# Reading edits in a minibinder against a phage terminase subunit

The target, a P27 family phage terminase small subunit: MKKPSLSEIEQSLIEQLEQMGASVDFYKSLVSDYLFYEKQERKMQADIRKRGLTYMAVSAVGKEYEKDNPSVKQAYMYNKQKFQILKDLGLSTDKVKNLDDDEEL

The starting design, a 92-residue minibinder: SSQAESNEMLAQVLIAIIEYDDPDDPVFYGKNLASFFKDVGVDSPLGIRVLKRFGAAIVKLFGDSPEKLERVYSHLNPELAKALKKYMREAQ

Co-folded model of the target and the binder:
């Protein structure tokens, strides 16, 4: 899969809003928030690529232990915010991974 | 249970990384599969979903490189490696 730049994402969002006849100025704050959450999600994903789902940490008494990477929860939360913004804009979610979608257990 | 909810969140984040962020390091796939499957059974519904998605990504990125595939497998116990290879075959 190819990861678009933030600028490419912004252009895609603006084009979709214009195709819908929506005023870009009216939705400007939501587009900005989407790009912020995308940037943060990528930052958390980069940390997970570097450190993994867990990493070795040292306790206050010097004992090593395996710690859950907090970036996992953060990546999850930023993804959910992006999906919610697309819904608020009335835009297609086909190109954005919804982490809660289709998971029946 | 809260453990099942945590495993669901971990799976969703891992799948997003491998399908959207497109890491090309075999060690990433091997180490995180091993970590995820510490507490998740290879035959569980969640385990199958992760293995199918990882299998497809690994075939796409490393299918032409036996050396890179061995770097993935070297992190996995035999049961997990067997299960992964099954879903890699299904992805081809």
């Amino acid at each position: 899969m190819k990861k678009p730049s933030l600028s490419e994402i912004e252009q895609s969002l603006i084009e979709q809003l214009e195709q819908m006849g929506a005023s870009v100025d009216f939705y400007k704050s939501l587009v900005s928030d989407y790009l912020f959450y995308e940037k943060q999600e990528r930052k958390m994903q980069a940390d997970i690529r570097k450190r993994g789902l867990t990493y070795m940490a040292v306790s206050a008494v010097g004992k090593e232990y395996e710690k859950d990477n907090p970036s996992v929860k953060q990546a999850y939360m930023y993804n959910k915010q992006k999906f919610q913004i697309l819904k608020d804009l009335g835009l297609s979610t086909d190109k954005v991974k919804n982490l809660d979608d289709d998971e029946e257990l | 249970s809260s453990q099942a909810e945590s495993n669901e969140m971990l799976a969703q984040v891992l799948i997003a990384i491998i399908e959207y962020d497109d890491p090309d390091d075999p060690v990433f796939y091997g180490k995180n599969l091993a970590s995820f499957f510490k507490d998740v059974g290879v035959d569980s519904p969640l385990g199958i979903r992760v293995l199918k998605r990882f299998g497809a990504a690994i075939v796409k990125l490393f299918g032409d490189s036996p050396e890179k595939l061995e770097r993935v497998y070297s992190h996995l116990n035999p049961e997990l490696a067997k299960a992964l290879k099954k879903y890699m075959r299904e992805a081809q």

The site spans two target helices, one bearing Q45, I48 and R49 and the other V72, K73 and Y76, along with L53 and E66 in the stretch that joins them. The binder lays its first helix across this surface, while its second helix meets target R49, L53 and E66. All structures and binding outcomes here are computer predictions, not measurements.

Each variant is built on and compared with the working design, meaning the best design so far. Edits always refer to binder residues.

## 1. M9W/S35N

Does M9W/S35N improve predicted recognition of the target? No, recognition worsens greatly. Binder M9 rests against target K73 and Y76, while binder S35 only grazes target L53 and T54. The variant cannot be placed reliably on the target. Tryptophan may be too bulky at position 9, but this pair does not separate the two edits.

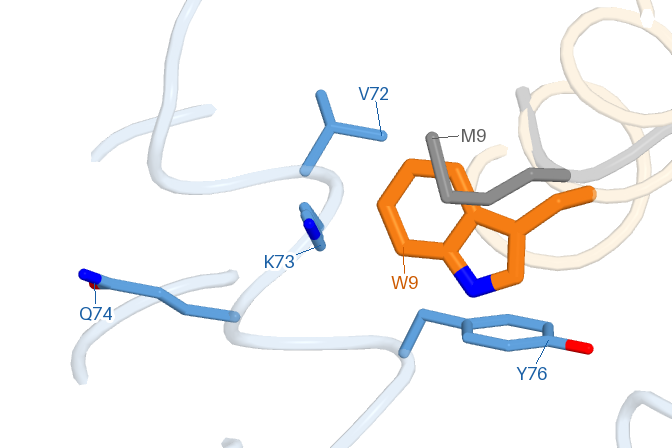
M9W laid onto the earlier design's pose, with the old side chain gray, the new one orange, and target V72, K73, Q74 and Y76 blue. Throughout, dashed lines are the polar contacts of just the one model drawn; some don't hold up in repeat predictions, and the text doesn't count them.

## 2. Q12V/E19I

Is Q12V/E19I predicted to improve on the working design? No, it is a large step backward. Beforehand, binder Q12 touches target L99 and binder E19 forms a salt bridge with target K97. Afterward, no dependable binding arrangement emerges. Both edits replace polar side chains with greasy, beta-branched ones, which may suit the first helix poorly.

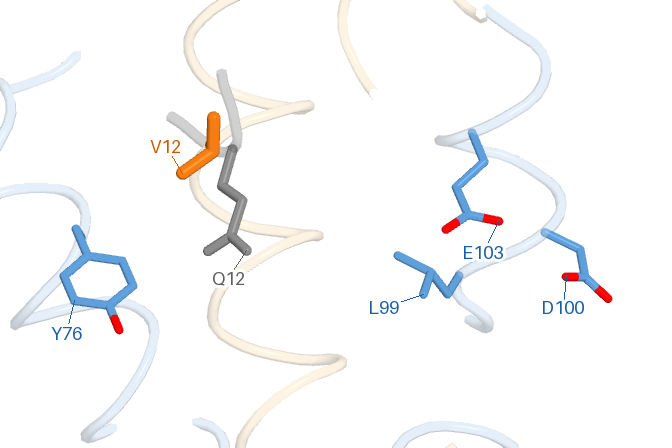
Q12V with target Y76, L99, D100 and E103.

## 3. M9W

Does M9W alone leave predicted binding better or worse? Worse. Methionine's fit against target K73 and Y76 gives way to an uncertain pose, so this edit is unfavorable even without S35N. A flexible chain probably settles between those residues more easily than a rigid double ring.

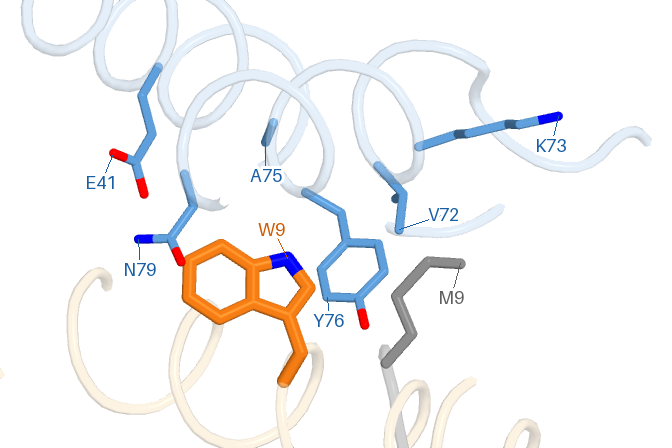
M9W with target residues including V72, K73, A75 and Y76.

## 4. F28W

Should F28W go into the affinity-maturation round? Yes, it is predicted to boost binding. In the binder's second helix, F28 lies against target R49. Tryptophan keeps that contact and adds hydrogen bonding to the backbone of target I48 and R49, plausibly through the ring NH that phenylalanine lacks. Elsewhere, binder Q12 gains contact with target Y76 and a hydrogen bond to target N79. F28W joins the working design.

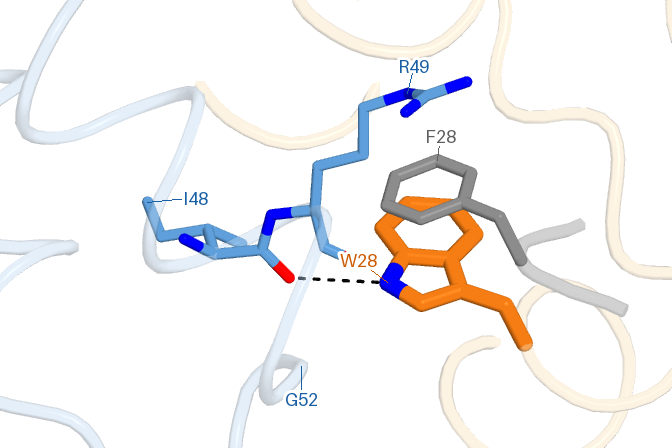
F28W with target I48, R49 and G52.

## 5. V13M/I17K

Would we be glad or sorry to have ordered V13M/I17K? Probably sorry, as predicted binding gets far worse. On the first helix, binder V13 sits against target V72, A75 and Y76, and binder I17 against target Q45 and I48. The variant finds no convincing pose. Extra length or a new charge may disrupt this largely nonpolar patch.

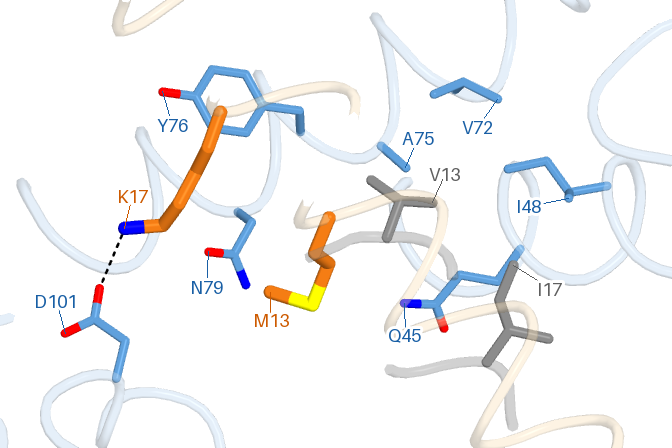
V13M/I17K with target residues including Q45, I48, V72, A75 and Y76.

## 6. V13I/E19N

Is V13I/E19N a predicted gain, loss or wash? A heavy loss. Binder V13 nestles among target V72, A75 and Y76, whereas binder E19 no longer has a steady partner. The variant's placement is too uncertain to read new contacts. Crowding by isoleucine's extra carbon is a plausible cause, though neither edit is isolated.

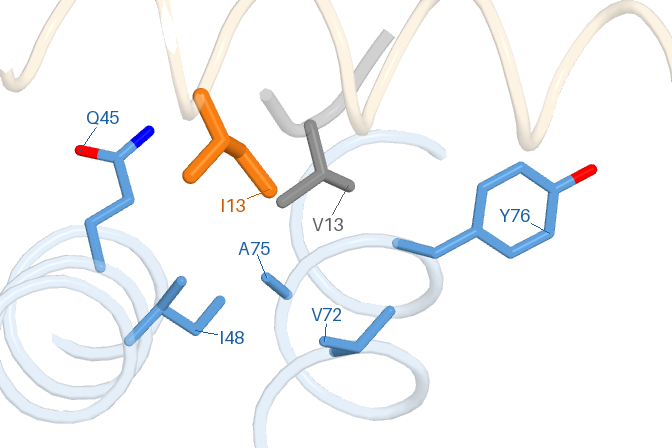
V13I with target Q45, I48, V72, A75 and Y76.

## 7. M9Q

Does M9Q confer better recognition of the target? No, predicted recognition worsens. Binder Q9 still reaches target Y76 but gives up methionine's contact with target K73. The two side chains are similar in length, so glutamine's polar tip is likely a poorer match for this surface.

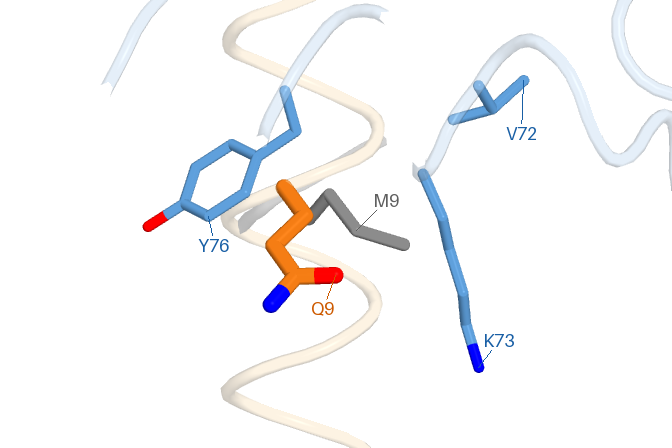
M9Q with target V72, K73 and Y76.

## 8. V13A

Is V13A expected to be an improvement on the working design? No, it is a step backward. Alanine keeps contact with target V72 but falls short of A75 and Y76. Neighboring contacts shift too, and binder D21 loses its salt bridge to target R49. The smaller side chain appears to underfill the space that valine occupies.

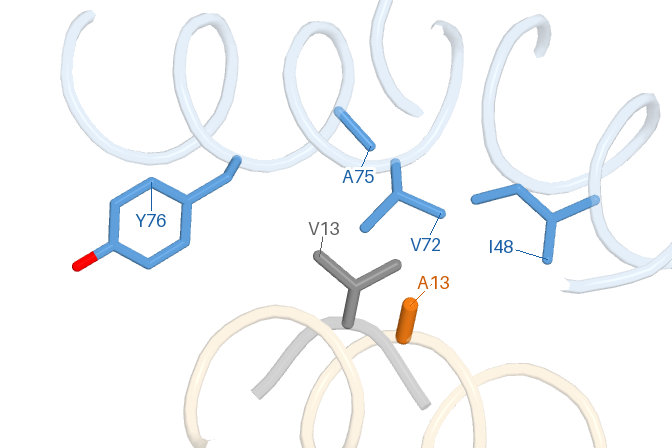
V13A with target I48, V72, A75 and Y76.

## 9. A11L

Is modelled binding better or worse with A11L? Far worse. Binder A11, in the first helix, has no consistent target contact, yet with leucine the complex loses its well-defined pose. The contacts do not explain this; the larger side chain might disturb the binder's own fold.

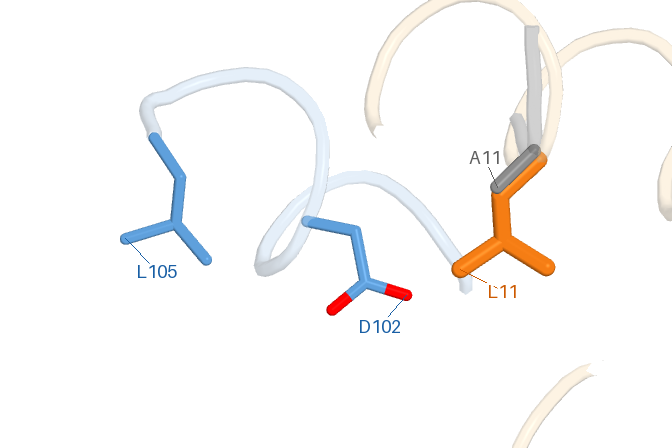
A11L with target D102 and L105.

## 10. Q12R

Does Q12R belong in the affinity-maturation round? No, it is predicted to undermine binding. Binder Q12 leans on target Y76 and hydrogen bonds to target N79. Arginine instead bonds to the backbone of L99, D100 and L105 in the target's acidic tail, and binder V13 loses touch with target A75. Contacts with a potentially mobile tail seem a poor trade for those on the helix.

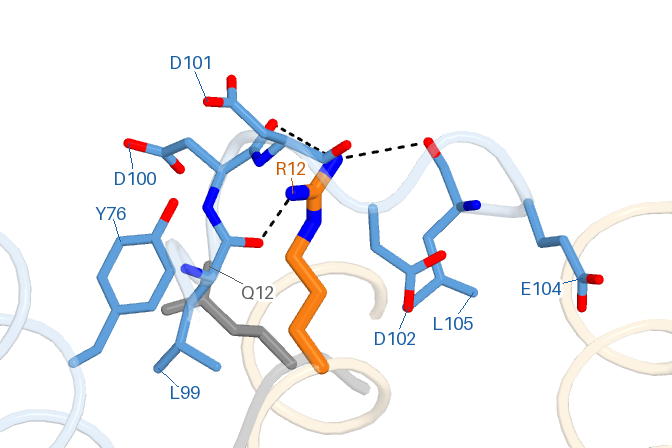
Q12R with target residues including Y76, L99, D100 and L105.

## 11. S6R/A16N

Would we be glad or sorry to have ordered S6R/A16N? Probably glad, as predicted binding improves. Binder S6, early in the first helix, has no regular partner, but R6 forms a salt bridge with target D68. Binder A16 skims target Q45, and N16 makes only glancing contact with target E41, Q45 and N79. The salt bridge is an appealing explanation, but the credit belongs to the pair. Both edits are carried forward.

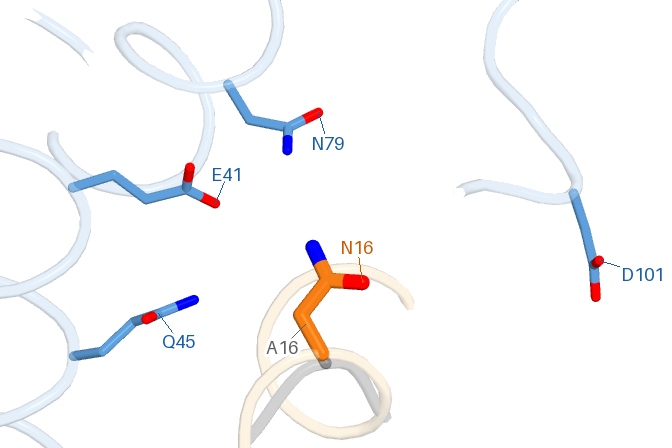
A16N with target E41, Q45, N79 and D101.

## 12. D21S/S35V

Does D21S/S35V come out as a gain, loss or wash? A predicted gain. At the end of the first helix, binder S21 gives up aspartate's salt bridges to target K3 and R49 but still touches R49. In the second helix, binder V35 settles against target L53, which serine only brushes. Better nonpolar packing may outweigh the lost charge pairs, though the edits are not tested apart. Both enter the working design.

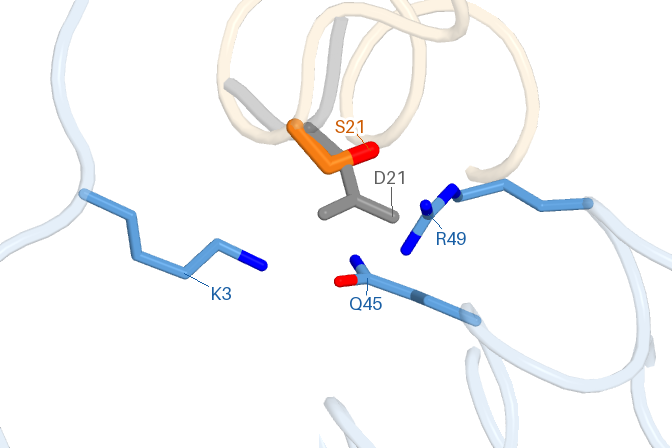
D21S with target K3, Q45 and R49.

## 13. Q12R/N32H

Does Q12R/N32H improve recognition of the target? No, computed recognition falls sharply. Binder R12 stays on target Y76 but lacks glutamine's hydrogen bond to target N79. Binder H32 touches target G52 and L53 without asparagine's bond to the L53 backbone, and binder W28 loses its bond to target I48. These missing hydrogen bonds together may account for the drop.

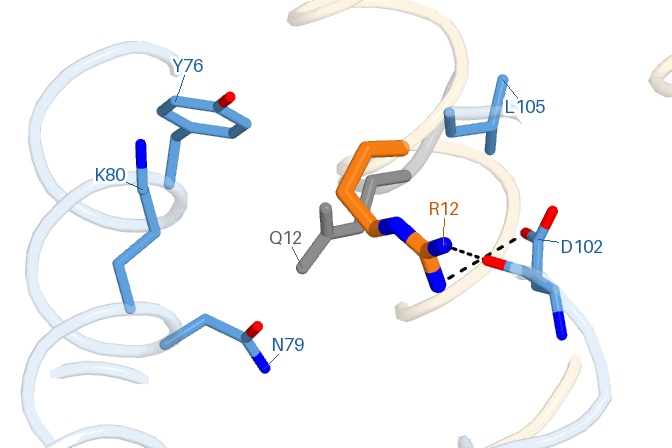
Q12R with target Y76, N79, K80, D102 and L105.

## 14. L14K/Y20L

Is L14K/Y20L predicted to outdo the working design? No, it falls far behind. Binder L14 normally meets target L53, and binder Y20 lies against target M1 and K3. With both replaced, no trustworthy pose remains. A charge beside the target's leucine could be costly, as could losing tyrosine's broad ring.

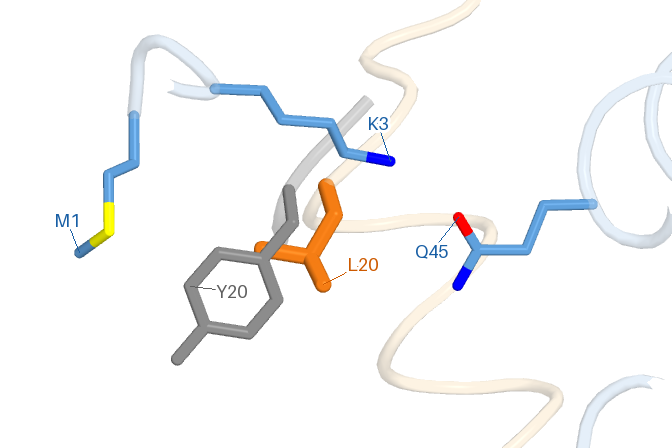
Y20L laid onto the earlier design's pose, with target M1, K3 and Q45.

## 15. I17V/E19N

With I17V/E19N, is the binder predicted to hold the target more tightly or more loosely? Neither; its predicted grip is about the same. Binder V17 keeps isoleucine's contacts with target Q45, I48 and R49, and position 19 loses only a faint touch on target M1. Elsewhere, a new salt bridge from binder D24 to target R49 may offset packing lost by binder L10, Y20 and P23. The working design stays as it is.

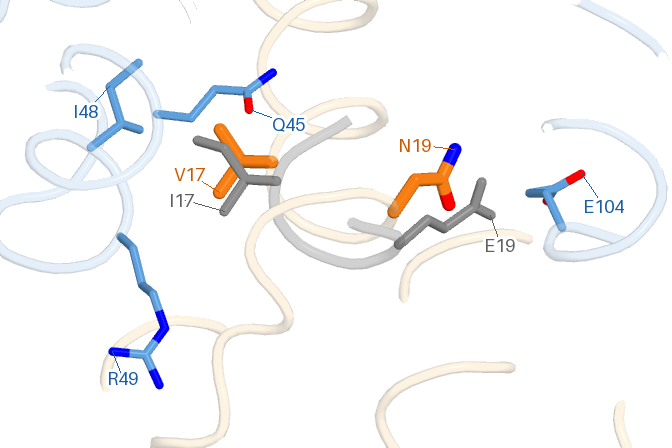
I17V/E19N with target Q45, I48, R49 and E104.

## 16. R6D/M9Q

Should R6D/M9Q be taken into affinity maturation? No, it is expected to weaken binding severely. Reversing the charge at binder position 6 removes the salt bridge to target D68. Binder Q9 retains only target Y76, where methionine also reaches V72 and K73. M9Q is already unfavorable alone in variant 7, and the broken charge pair probably adds to the cost.

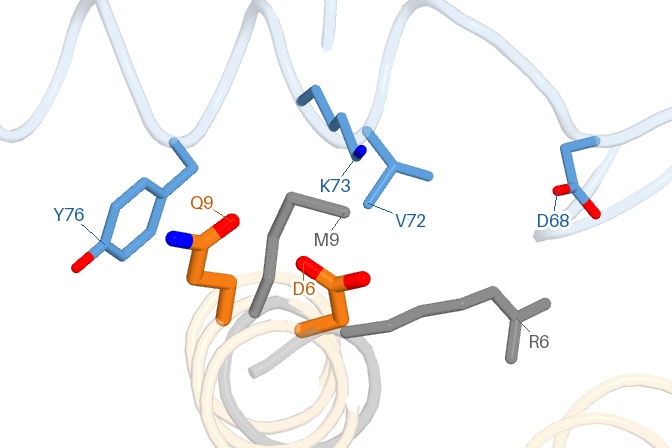
R6D/M9Q with target D68, V72, K73 and Y76.

## 17. M9L/V35M

Would we be glad or sorry to have ordered M9L/V35M? Probably sorry, as modelled binding is much poorer. Binder M9 spans target V72, K73 and Y76, and binder V35 sits on target L53, but the variant has no clear placement. Branched leucine may fail to mimic methionine, although V35M could also be responsible.

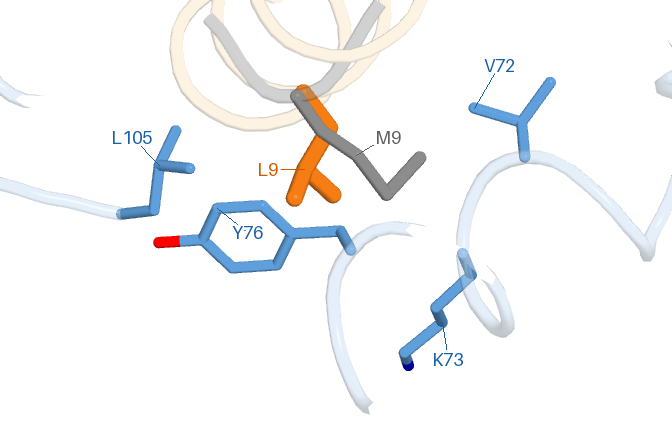
M9L with target V72, K73, Y76 and L105.

## 18. W28T/V35Y

Is W28T/V35Y a gain, loss or wash? A predicted loss. Binder T28 only skirts target I48 and R49, without tryptophan's packing or backbone hydrogen bonds. Binder Y35 extends beyond target L53 to T54 and E66, but that wider reach apparently cannot make up for the missing tryptophan.

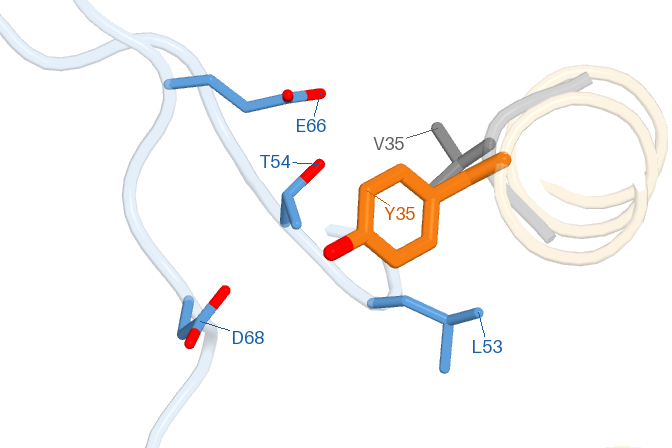
V35Y with target L53, T54, E66 and D68.

## 19. E19N

Does E19N alone improve recognition of the target? No, predicted recognition is essentially unaffected. Binder E19 hardly reaches target M1, and N19 has no lasting contact; binder Y20 also slips off target M1. The edit is not kept. Its neutrality points to V13I as the likelier problem in variant 6, although that variant is built on an earlier design.

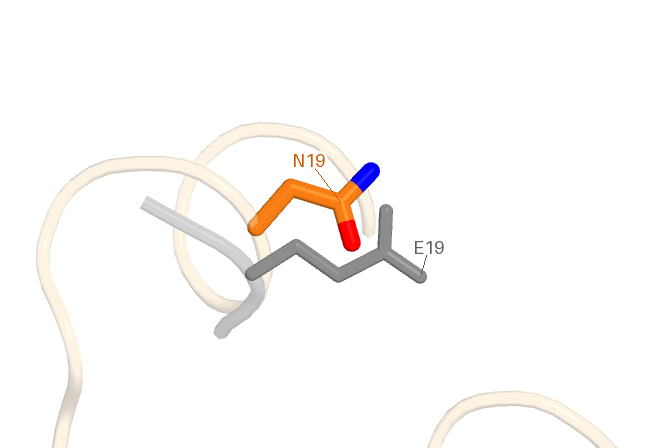
E19N, with no target residue close enough to be drawn.

## The resulting design

The best design overall is variant 12, which carries S6R/A16N/D21S/F28W/S35V. It is predicted to bind far better than the start, with a confidently modelled interface.

Its sequence: SSQAERNEMLAQVLINIIEYSDPDDPVWYGKNLAVFFKDVGVDSPLGIRVLKRFGAAIVKLFGDSPEKLERVYSHLNPELAKALKKYMREAQ

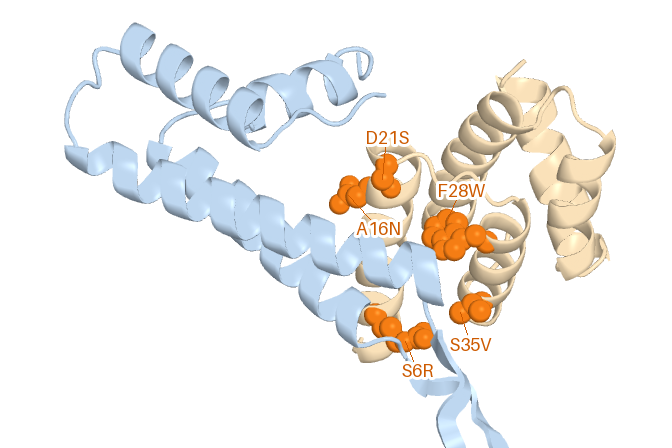
The whole final complex, with the target pale blue, the binder pale orange and the side chains that differ from the start as orange spheres.

## What this target wants from a binder

The predictions favor a closely fitted nonpolar face on the binder's first helix. Flexible M9 and compact V13 cover the target surface around V72 and Y76, and every variant that alters either fares worse. Binder L10 and L14 meet target L53, while position 17 appears to accept isoleucine or valine against target Q45, I48 and R49.

On the second helix, the clearest preference is for tryptophan at 28, which combines packing with hydrogen bonding to the backbone of target I48 and R49. Polar contacts complete the favored interface: binder Q12 with target N79, binder N32 with the target L53 backbone, and binder R6 and K38 with target D68 and E66, respectively. Binder R6 with N16, and S21 with V35, are supported only as pairs, and position 19 tolerates asparagine.

The predictions argue against a bulky ring or polar tip at binder position 9, resizing V13, enlarging A11 or putting arginine at 12. Less directly, they also disfavor lysine on the nonpolar face and a negative charge opposite target D68.